The target was a pectinesterase inhibitor domain-containing protein from Prunus.

Target sequence: MRSLKWIIACLTLFVLSQSRGSVSTDLVEETCHKTTNYDLCVSSLKSDPRSSTADVKGLARIALDQTLTNSVDTQARIARLFNETSDEYIRKGLGTCKDEYDLGVGKITEATKNVILSRFVDARNDVADVADEVNTCEESFSRGGRWRQSPLTDRNNVIVRFAKFTGEIIAILG

Starting minibinder sequence: VEDLTLEELVELVREFHRARGRFSRERWLRLARRAPGIMELDEEGLERLIDEVSEESGYDPAHVRRFFRRLRRYYEQLLQ

Predicted complex (target, then binder):
């Protein structure tokens, strides 16, 4: 059996490695267990190499970056779809979606600034606003007297789910 | 406290869209304090109110629904 000095040294190293915010060997999994979509949370955060060394605040910022990237990609898709369609009702819905995604990108930027400044209530409200704006885009195709299938449903669903788990990570902070 | 009237809701929706959805948290909480009857409506009752506000304000029901979703979120914060 190892001497008592080795046991104390191992326990001392373990205690020192337990710096604030590093109790678990996998903070991503611990954090994502506190969200309502564990699988998406884990797969999304672990796809970013910065997550392996981030604290919870860093994980929130990474999730916001990913939400922003998906939203900007969707802005480009909206513009392409608008140029490719002549259907009056699809174009009207895409016009609404352009306005809502422009607002949403702004809110993600505000949420990032608020997380950096530790204004977590404001950041959670910013992220919840993103989900509202994306849902307004989706709903714009099913109202107004002439129904159309939304061309953005899959994109909108992804972003709503990102906004949701991002807001849940921010809620851990305050 | 008396609930927000239809006339007030129509004007608030107009202000909300002119402000590009940027009411302060403090303003939302003040509005929420005047919304308990509205926030207790069932889905059918809320949809009728949204349609009525949409017709009077001229905004698409989707935009009006965004206003009420946000009001509900702040109402829930007020209850906590």
């Amino acid at each position: 059996m190892r001497s008592l000095k080795w046991i104390i040294a191992c326990l001392t190293l373990f205690v020192l490695s337990q710096s604030r915010g590093s109790v678990s060997t996998d903070l991503v999994e611990e954090t994502c267990h506190k969200t309502t979509n564990y699988d998406l949370c884990v797969s999304s955060l672990k796809s970013d190499p910065r997550s392996s060394t981030a604290d919870v605040k860093g994980l929130a910022r990474i999730a916001l970056d990913q939400t922003l990237t998906n939203s900007v990609d969707t802005q480009a898709r909206i513009a392409r779809l608008f140029n490719e369609t002549s259907d009056e009702y699809i174009r009207k819905g895409l016009g609404t979606c352009k306005d809502e995604y422009d607002l949403g990108v702004g809110k993600i930027t505000e949420a990032t600034k608020n997380v950096i400044l530790s204004r977590f209530v404001d950041a959670r409200n910013d992220v919840a606003d993103v989900a509202d704006e994306v849902n307004t885009c989706e709903e714009s195709f099913s109202r107004g007297g002439r129904w159309r299938q939304s061309p953005l449903t899959d994109r909108n669903n992804v972003i709503v789910r990102f906004a949701k788990f991002t807001g849940e990570i921010i809620a851990i902070l305050g | 406290v008396e609930d927000l009237t239809l006339e007030e809701l129509v004007e608030l929706v107009r202000e909300f869209h002119r402000a590009r959805g940027r009411f302060s948290r403090e303003r939302w909480l003040r509005l929420a304090r005047r919304a308990p009857g509205i926030m207790e409506l069932d889905e059918e009752g809320l949809e009728r109110l949204i349609d009525e506000v949409s017709e009077e304000s001229g905004y698409d029901p989707a935009h009006v629904r965004r206003f009420f979703r946000r009001l509900r979120r702040y109402y829930e914060q007020l209850l906590q």

All structures and binding effects described here were computed rather than measured.

Under S54A, the predicted interface became neither stronger nor weaker than that of the starting design. Ser54 lay in helix 3 of the binder and made no persistent contact with the target, nor did the alanine that replaced it. Removing the hydroxyl thus cost no interaction with the target, and the starting design remained the current lead.

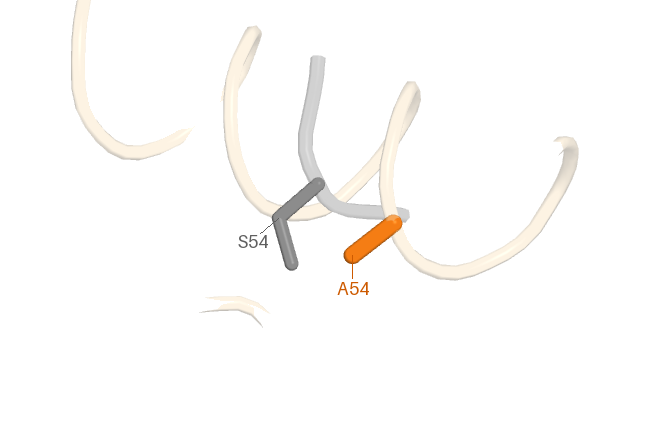
Close-up of S54A, with the old side chain in gray and the new one in orange; target residues, blue in these views, are here too distant to be drawn. These views use one predicted model apiece and draw its polar contacts as dashes; the text follows the consensus of the predictions, so the two can differ.

When Y74S was introduced into the current lead, predicted binding was weakened. Tyr74, in binder helix 4, had rested against target Asn125, whereas the serine variant could not be placed reliably on the target. Serine retains a hydroxyl but lacks the reach and flat surface of the aromatic ring, which probably supported this contact. Tyr74 was kept.

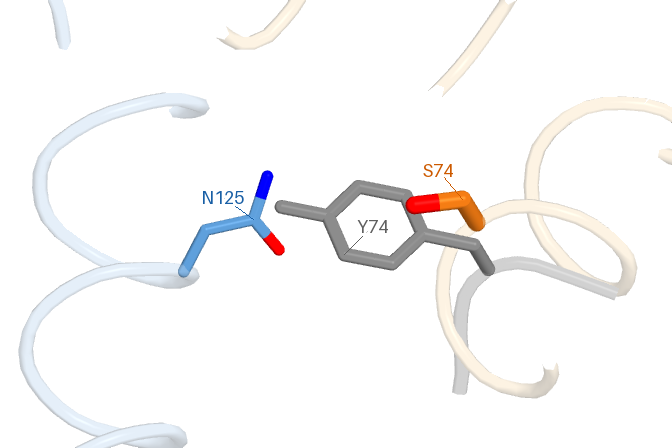
Close-up of Y74S with target Asn125.

Swapped in together, R22H and R69Q impaired modelled binding. Binder Arg22, in a loop, had only grazed target Glu110, while Arg69 in helix 4 had formed a salt bridge with target Glu139. The variant had no dependable bound arrangement. Loss of the bridge was a plausible cause, since glutamine is uncharged, but the mutations were not tested separately. Neither was retained.

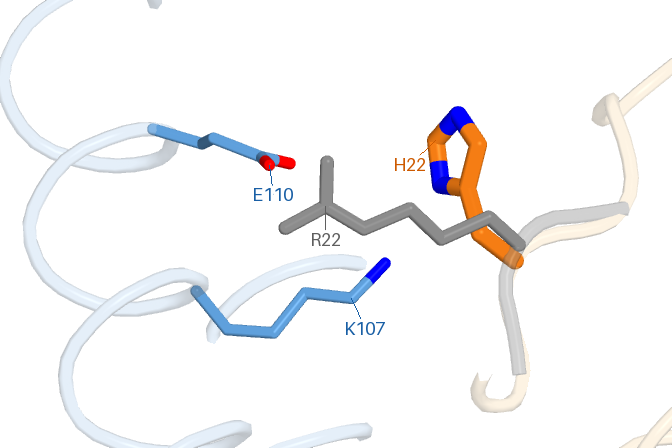
R22H, with the variant laid onto the earlier design's pose, shown with target Lys107 and Glu110.

The R65K/R69A variant was predicted to be a weaker binder than the current lead. Both helix 4 arginines had paired with target Glu139, and without them the position of the binder was uncertain. Lysine preserves the charge at position 65, whereas alanine removes it at 69. Like the preceding variant, this one suggested a role for Arg69 without isolating it, and it was discarded.

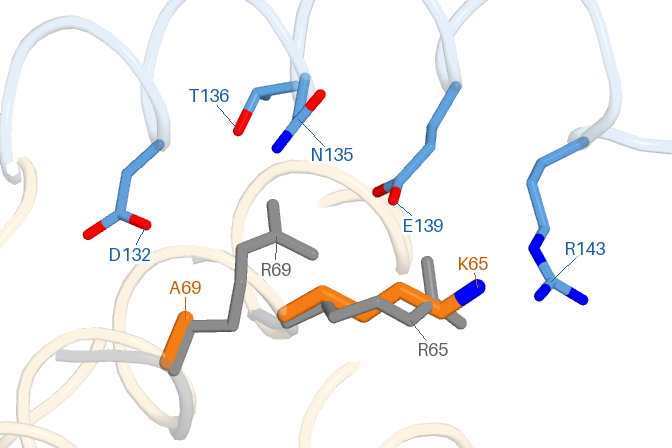
R69A and R65K, superposed on the earlier design's pose, with target Asp132, Asn135, Thr136, Glu139 and Arg143.

With L41M and Y59E, the computed strength of the interface stayed about the same. Both positions lay in binder loops and had no lasting contact with the target before or after mutation. This probably explained why even the exchange of an aromatic ring for a carboxylate was tolerated. The current lead was unchanged.

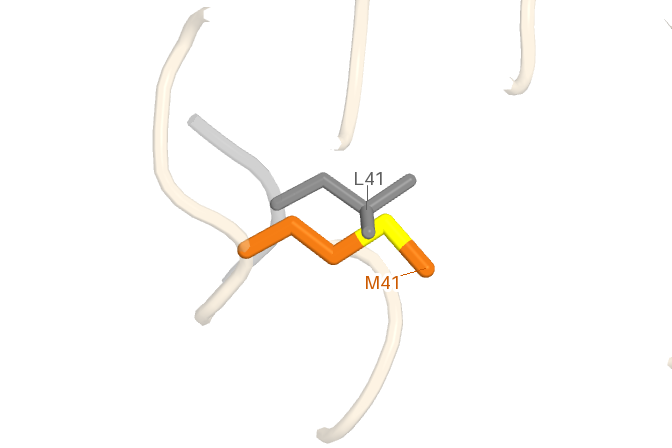
Close-up of L41M, with no target residue near enough to be drawn.

Introducing R66H left predicted binding essentially unchanged. In helix 4, Arg66 had formed a salt bridge with target Glu100 and lain against Glu133. Histidine instead hydrogen-bonded to Glu100 and packed against target Asp132, Glu133 and Thr136, while binder Arg70 gained a hydrogen bond to the backbone of target Asp129. These contacts may have compensated for the lost ion pair, but the mutation was not carried forward.

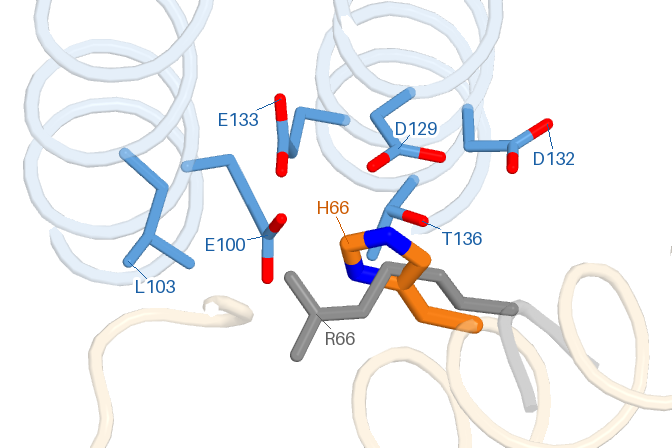
R66H among target Glu100, Leu103, Asp129, Asp132, Glu133 and Thr136.

Placed in the current lead, H63R and R65F did not appreciably alter modelled binding. In helix 4, His63 had only brushed target Glu100 and Thr136, whereas the longer, charged Arg63 formed a salt bridge with target Asp99. Phe65 gave up the bridge to target Glu139 and made only marginal contact with that residue and Arg143. Binder Arg69 also gained a hydrogen bond to the backbone of target Asp132. Gains and losses may have cancelled, and the pair was not adopted.

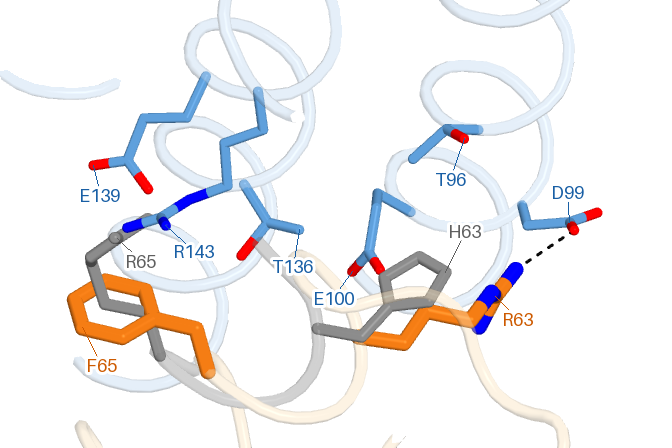
H63R and R65F with target Thr96, Asp99, Glu100, Thr136, Glu139 and Arg143.

The E8D variant was much like the current lead in predicted binding. The mutation shortened an acidic side chain in binder helix 1 while preserving its charge, and neither form engaged the target consistently. Glu8 was kept.

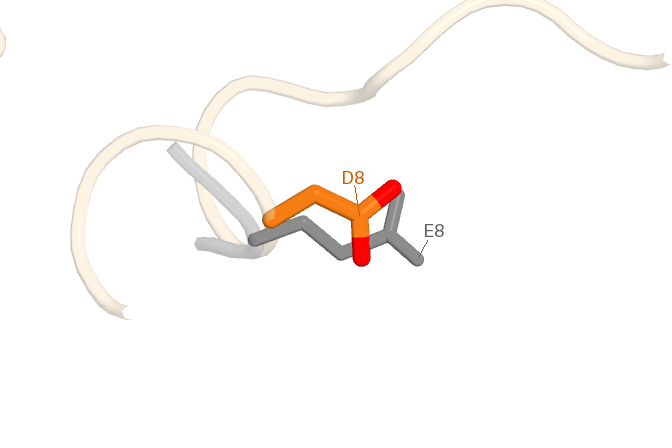
Close-up of E8D, with no target residue within drawing distance.

Under Y75R and L78A, the modelled interface neither gained nor lost appreciable strength. Although both positions belonged to helix 4, neither the old nor the new side chains held a contact with the target. A hydrogen bond appeared elsewhere, between binder His63 and target Glu100, without evident benefit. Extra positive charge seemed to offer little where it had no acidic partner, and both mutations were set aside.

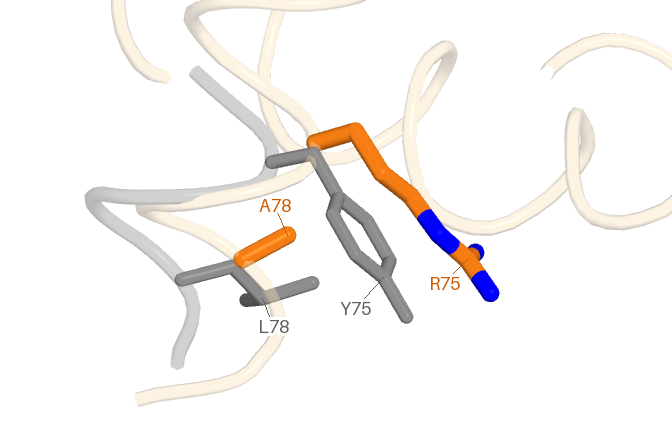
Y75R and L78A, with no target residue close enough to appear.

When G21S and R66K were introduced, predicted binding was greatly improved. Binder loop residue 21 exchanged a glancing contact with target Lys107 for equally light ones with Leu103 and Glu133. Lys66 preserved the salt bridge to target Glu100, turned the contact with Glu133 into a salt bridge as well, and packed against Asp132. Its compact ammonium group may have fitted between these carboxylates better than the broad guanidinium of arginine, although a contribution from Ser21 could not be excluded. This variant became the current lead.

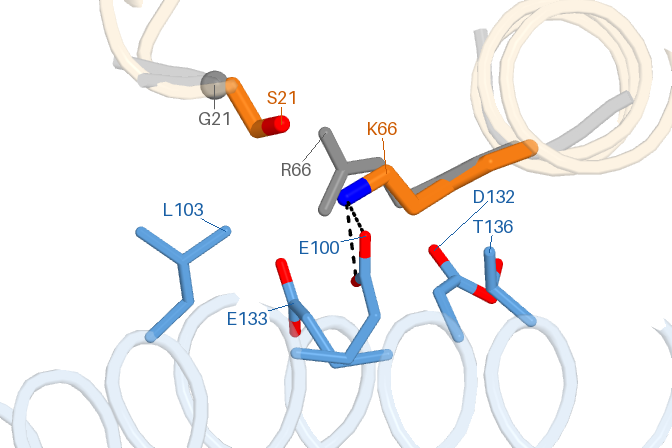
R66K and G21S with target Glu100, Leu103, Asp132, Glu133 and Thr136.

Swapped into this new lead, R25E and K66E severely impaired computed binding. Arg25 in binder helix 2 had leaned on target Val121, and Lys66 had bridged target Glu100 and Glu133. With both charges reversed, no reliable complex was obtained. A glutamate at position 66 would be expected to repel the carboxylates that lysine had attracted, though the mutation at position 25 may also have mattered. Both were rejected.

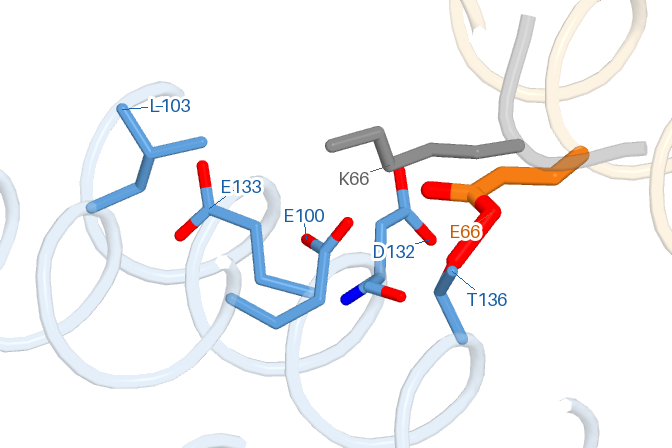
K66E with target Glu100, Leu103, Asp132, Glu133 and Thr136.

The R22N variant was predicted to be a stronger binder than the current lead. In that lead, loop residue Arg22 lay against target Lys107, which brought like charges close together. The neutral asparagine formed a hydrogen bond with the same lysine. The gain probably came from replacing a repulsive contact with a favorable polar one, and R22N was carried forward with G21S and R66K.

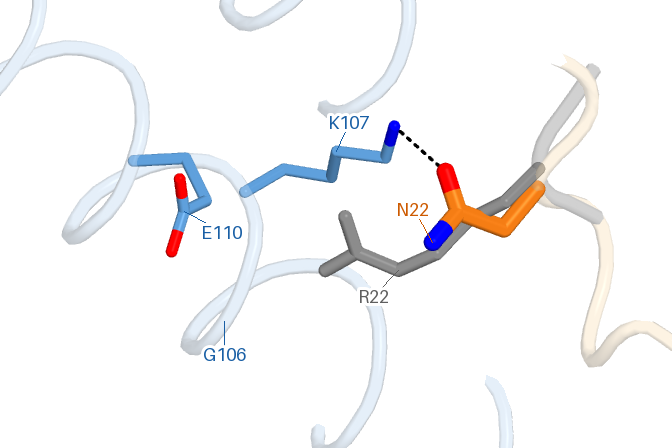
R22N beside target Gly106, Lys107 and Glu110.

Under D60E and H63R, the predicted interface became stronger. Binder loop residue Asp60 had formed a salt bridge with target Arg143, whereas Glu60 hydrogen-bonded to target Thr96. His63 had scarcely reached target Thr136, but Arg63 paired with target Asp99 and Glu100. Binder Lys66 gained packing against Glu100 and Glu133, while the hydrogen bond between binder Asn22 and target Lys107 was lost.

Arg63 had also reached Asp99 in the earlier variant containing R65F, without a net gain. Its benefit may have emerged here because the bridge from Arg65 was intact, but other positions also differed and H63R was never tested alone. Both mutations joined the current lead.

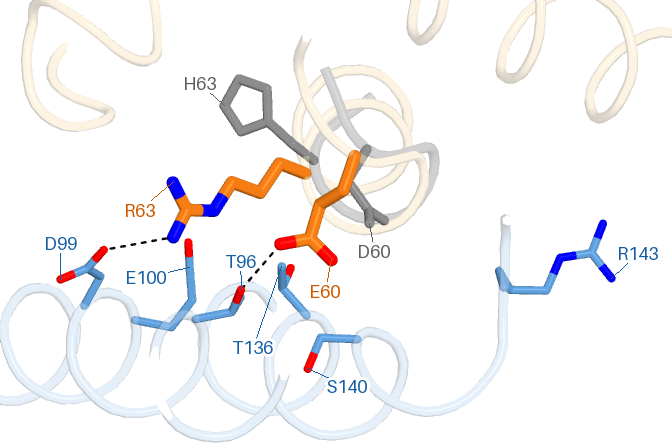
H63R and D60E with target Thr96, Asp99, Glu100, Thr136, Ser140 and Arg143.

When A62M and R70V were introduced into helix 4, modelled binding was greatly weakened. Ala62 had sat against target Glu139 and Ser140, and the bulkier methionine retained only the Ser140 contact. Arg70 had formed salt bridges with target Asp129, Asp132 and Glu133, whereas the short, nonpolar valine merely skimmed the aspartates. Binder Arg73 gained a hydrogen bond to target Asn125, and binder Glu60 lost its bond to Thr96. Removing the charge from this acidic cluster was the likeliest cause, although crowding at position 62 remained possible. The variant was discarded.

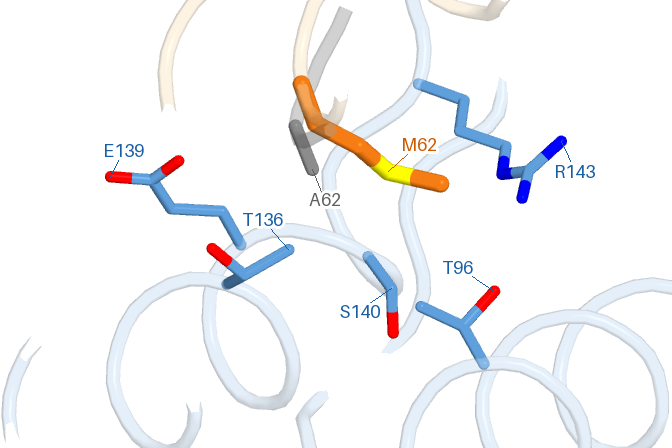
A62M with target Thr96, Thr136, Glu139, Ser140 and Arg143.

Substituted into the current lead, P61Y and R73L sharply reduced predicted binding. Both lay in helix 4. Tyr61 rested on target Arg143, as proline had. Leu73 preserved the packing against target Ala128 but could not reproduce the salt bridges from arginine to target Asp129 and Asp132, and binder Arg25 lost contact with target Val121. This suggested that nonpolar contact alone was insufficient at position 73, though replacing the rigid proline could have contributed. Neither mutation was kept.

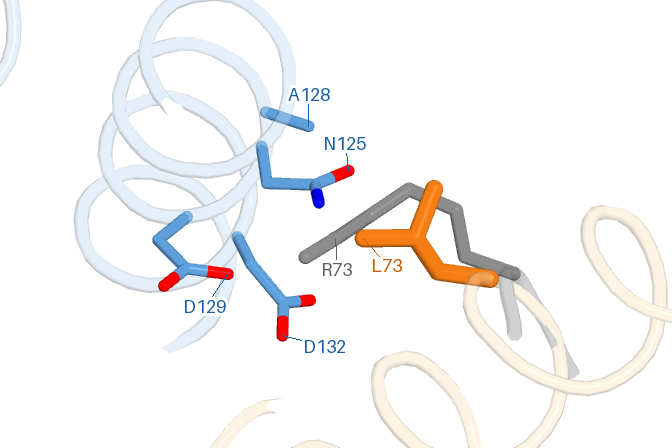
R73L with target Asn125, Ala128, Asp129 and Asp132.

The K66T variant was computed to be a far weaker binder than the current lead. Lys66 had packed against target Glu100, Glu133 and Thr136 and formed salt bridges with the glutamates, while threonine offered only a hydrogen bond to Thr136. As a single mutation, it tied the loss directly to position 66. Because histidine had earlier substituted for arginine while still contacting these glutamates, the short reach of threonine probably mattered alongside its lack of charge. Lys66 was retained.

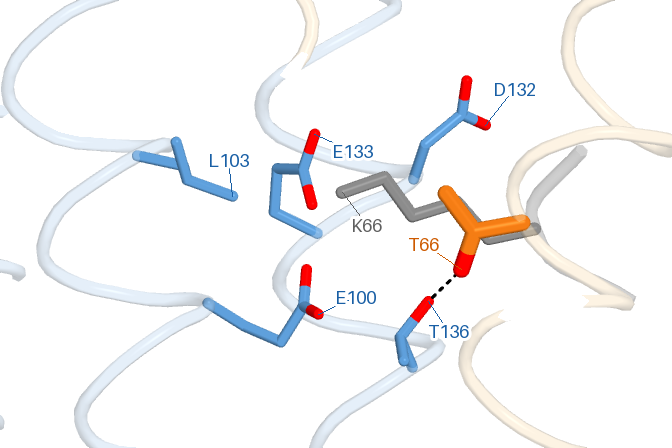
K66T with target Glu100, Leu103, Asp132, Glu133 and Thr136.

Under K66V and R70Y, the predicted interface became much weaker. The original helix 4 side chains had together formed salt bridges with target Glu100, Asp129, Asp132 and Glu133, and the variant had no well-defined placement on the target. Neither valine nor tyrosine supplies a positive charge, so the acidic patch was presumably left without suitable partners. This agreed with the earlier losses involving these positions, and the variant was rejected.

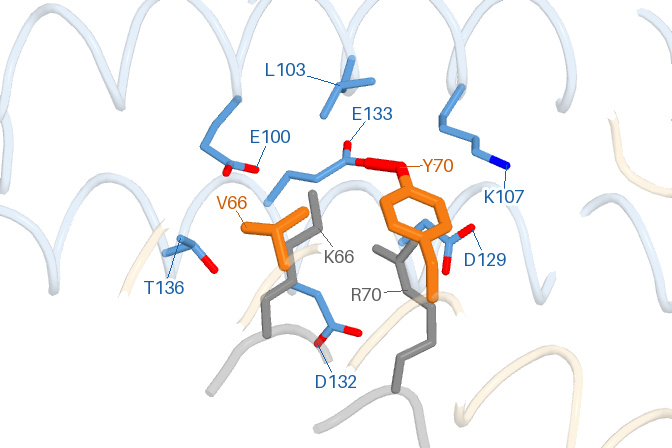
K66V and R70Y with target Glu100, Leu103, Lys107, Asp129, Asp132, Glu133 and Thr136.

The best design overall carried G21S, R22N, D60E, H63R and R66K. It was predicted to bind far better than the starting design, and its interface was modelled with confidence.

Final sequence: VEDLTLEELVELVREFHRARSNFSRERWLRLARRAPGIMELDEEGLERLIDEVSEESGYEPARVRKFFRRLRRYYEQLLQ

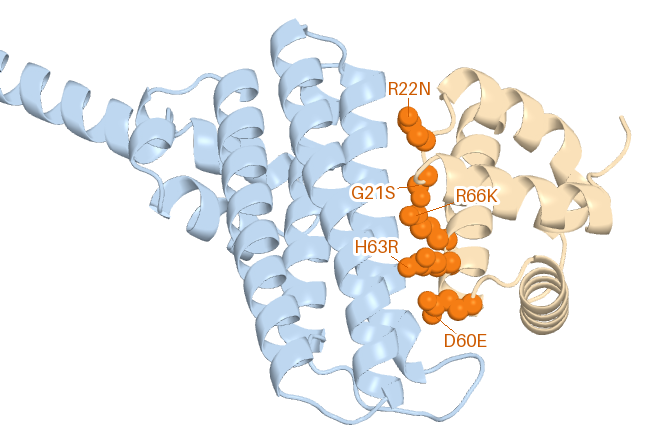
The whole final complex, with the target in pale blue, the binder in pale orange and the side chains that differ from the start as orange spheres.

Taken together, the predictions favored a binder that presented long, positively charged side chains from helix 4 to the acidic helices of the target. At the center, binder Lys66 paired with target Glu100 and Glu133, Arg70 with Asp129, Asp132 and Glu133, and Arg73 with Asp129 and Asp132. Alongside them, binder Arg63 reached target Asp99 and Glu100, while Arg65 and Arg69 met Glu139. Among these positions the evidence was most direct for 66, as the others were mutated only in pairs. The predictions also favored tyrosine over a small residue at binder position 74, against target Asn125, and a neutral polar residue at position 22, near target Lys107.

The features to avoid, by the same predictions, were short or acidic side chains at binder position 66, uncharged replacements at 69, 70 and 73, and a positive charge pressed against target Lys107. Mutations at positions that did not contact the target made little predicted difference, and added positive charge appeared useful only where it could reach a target carboxylate.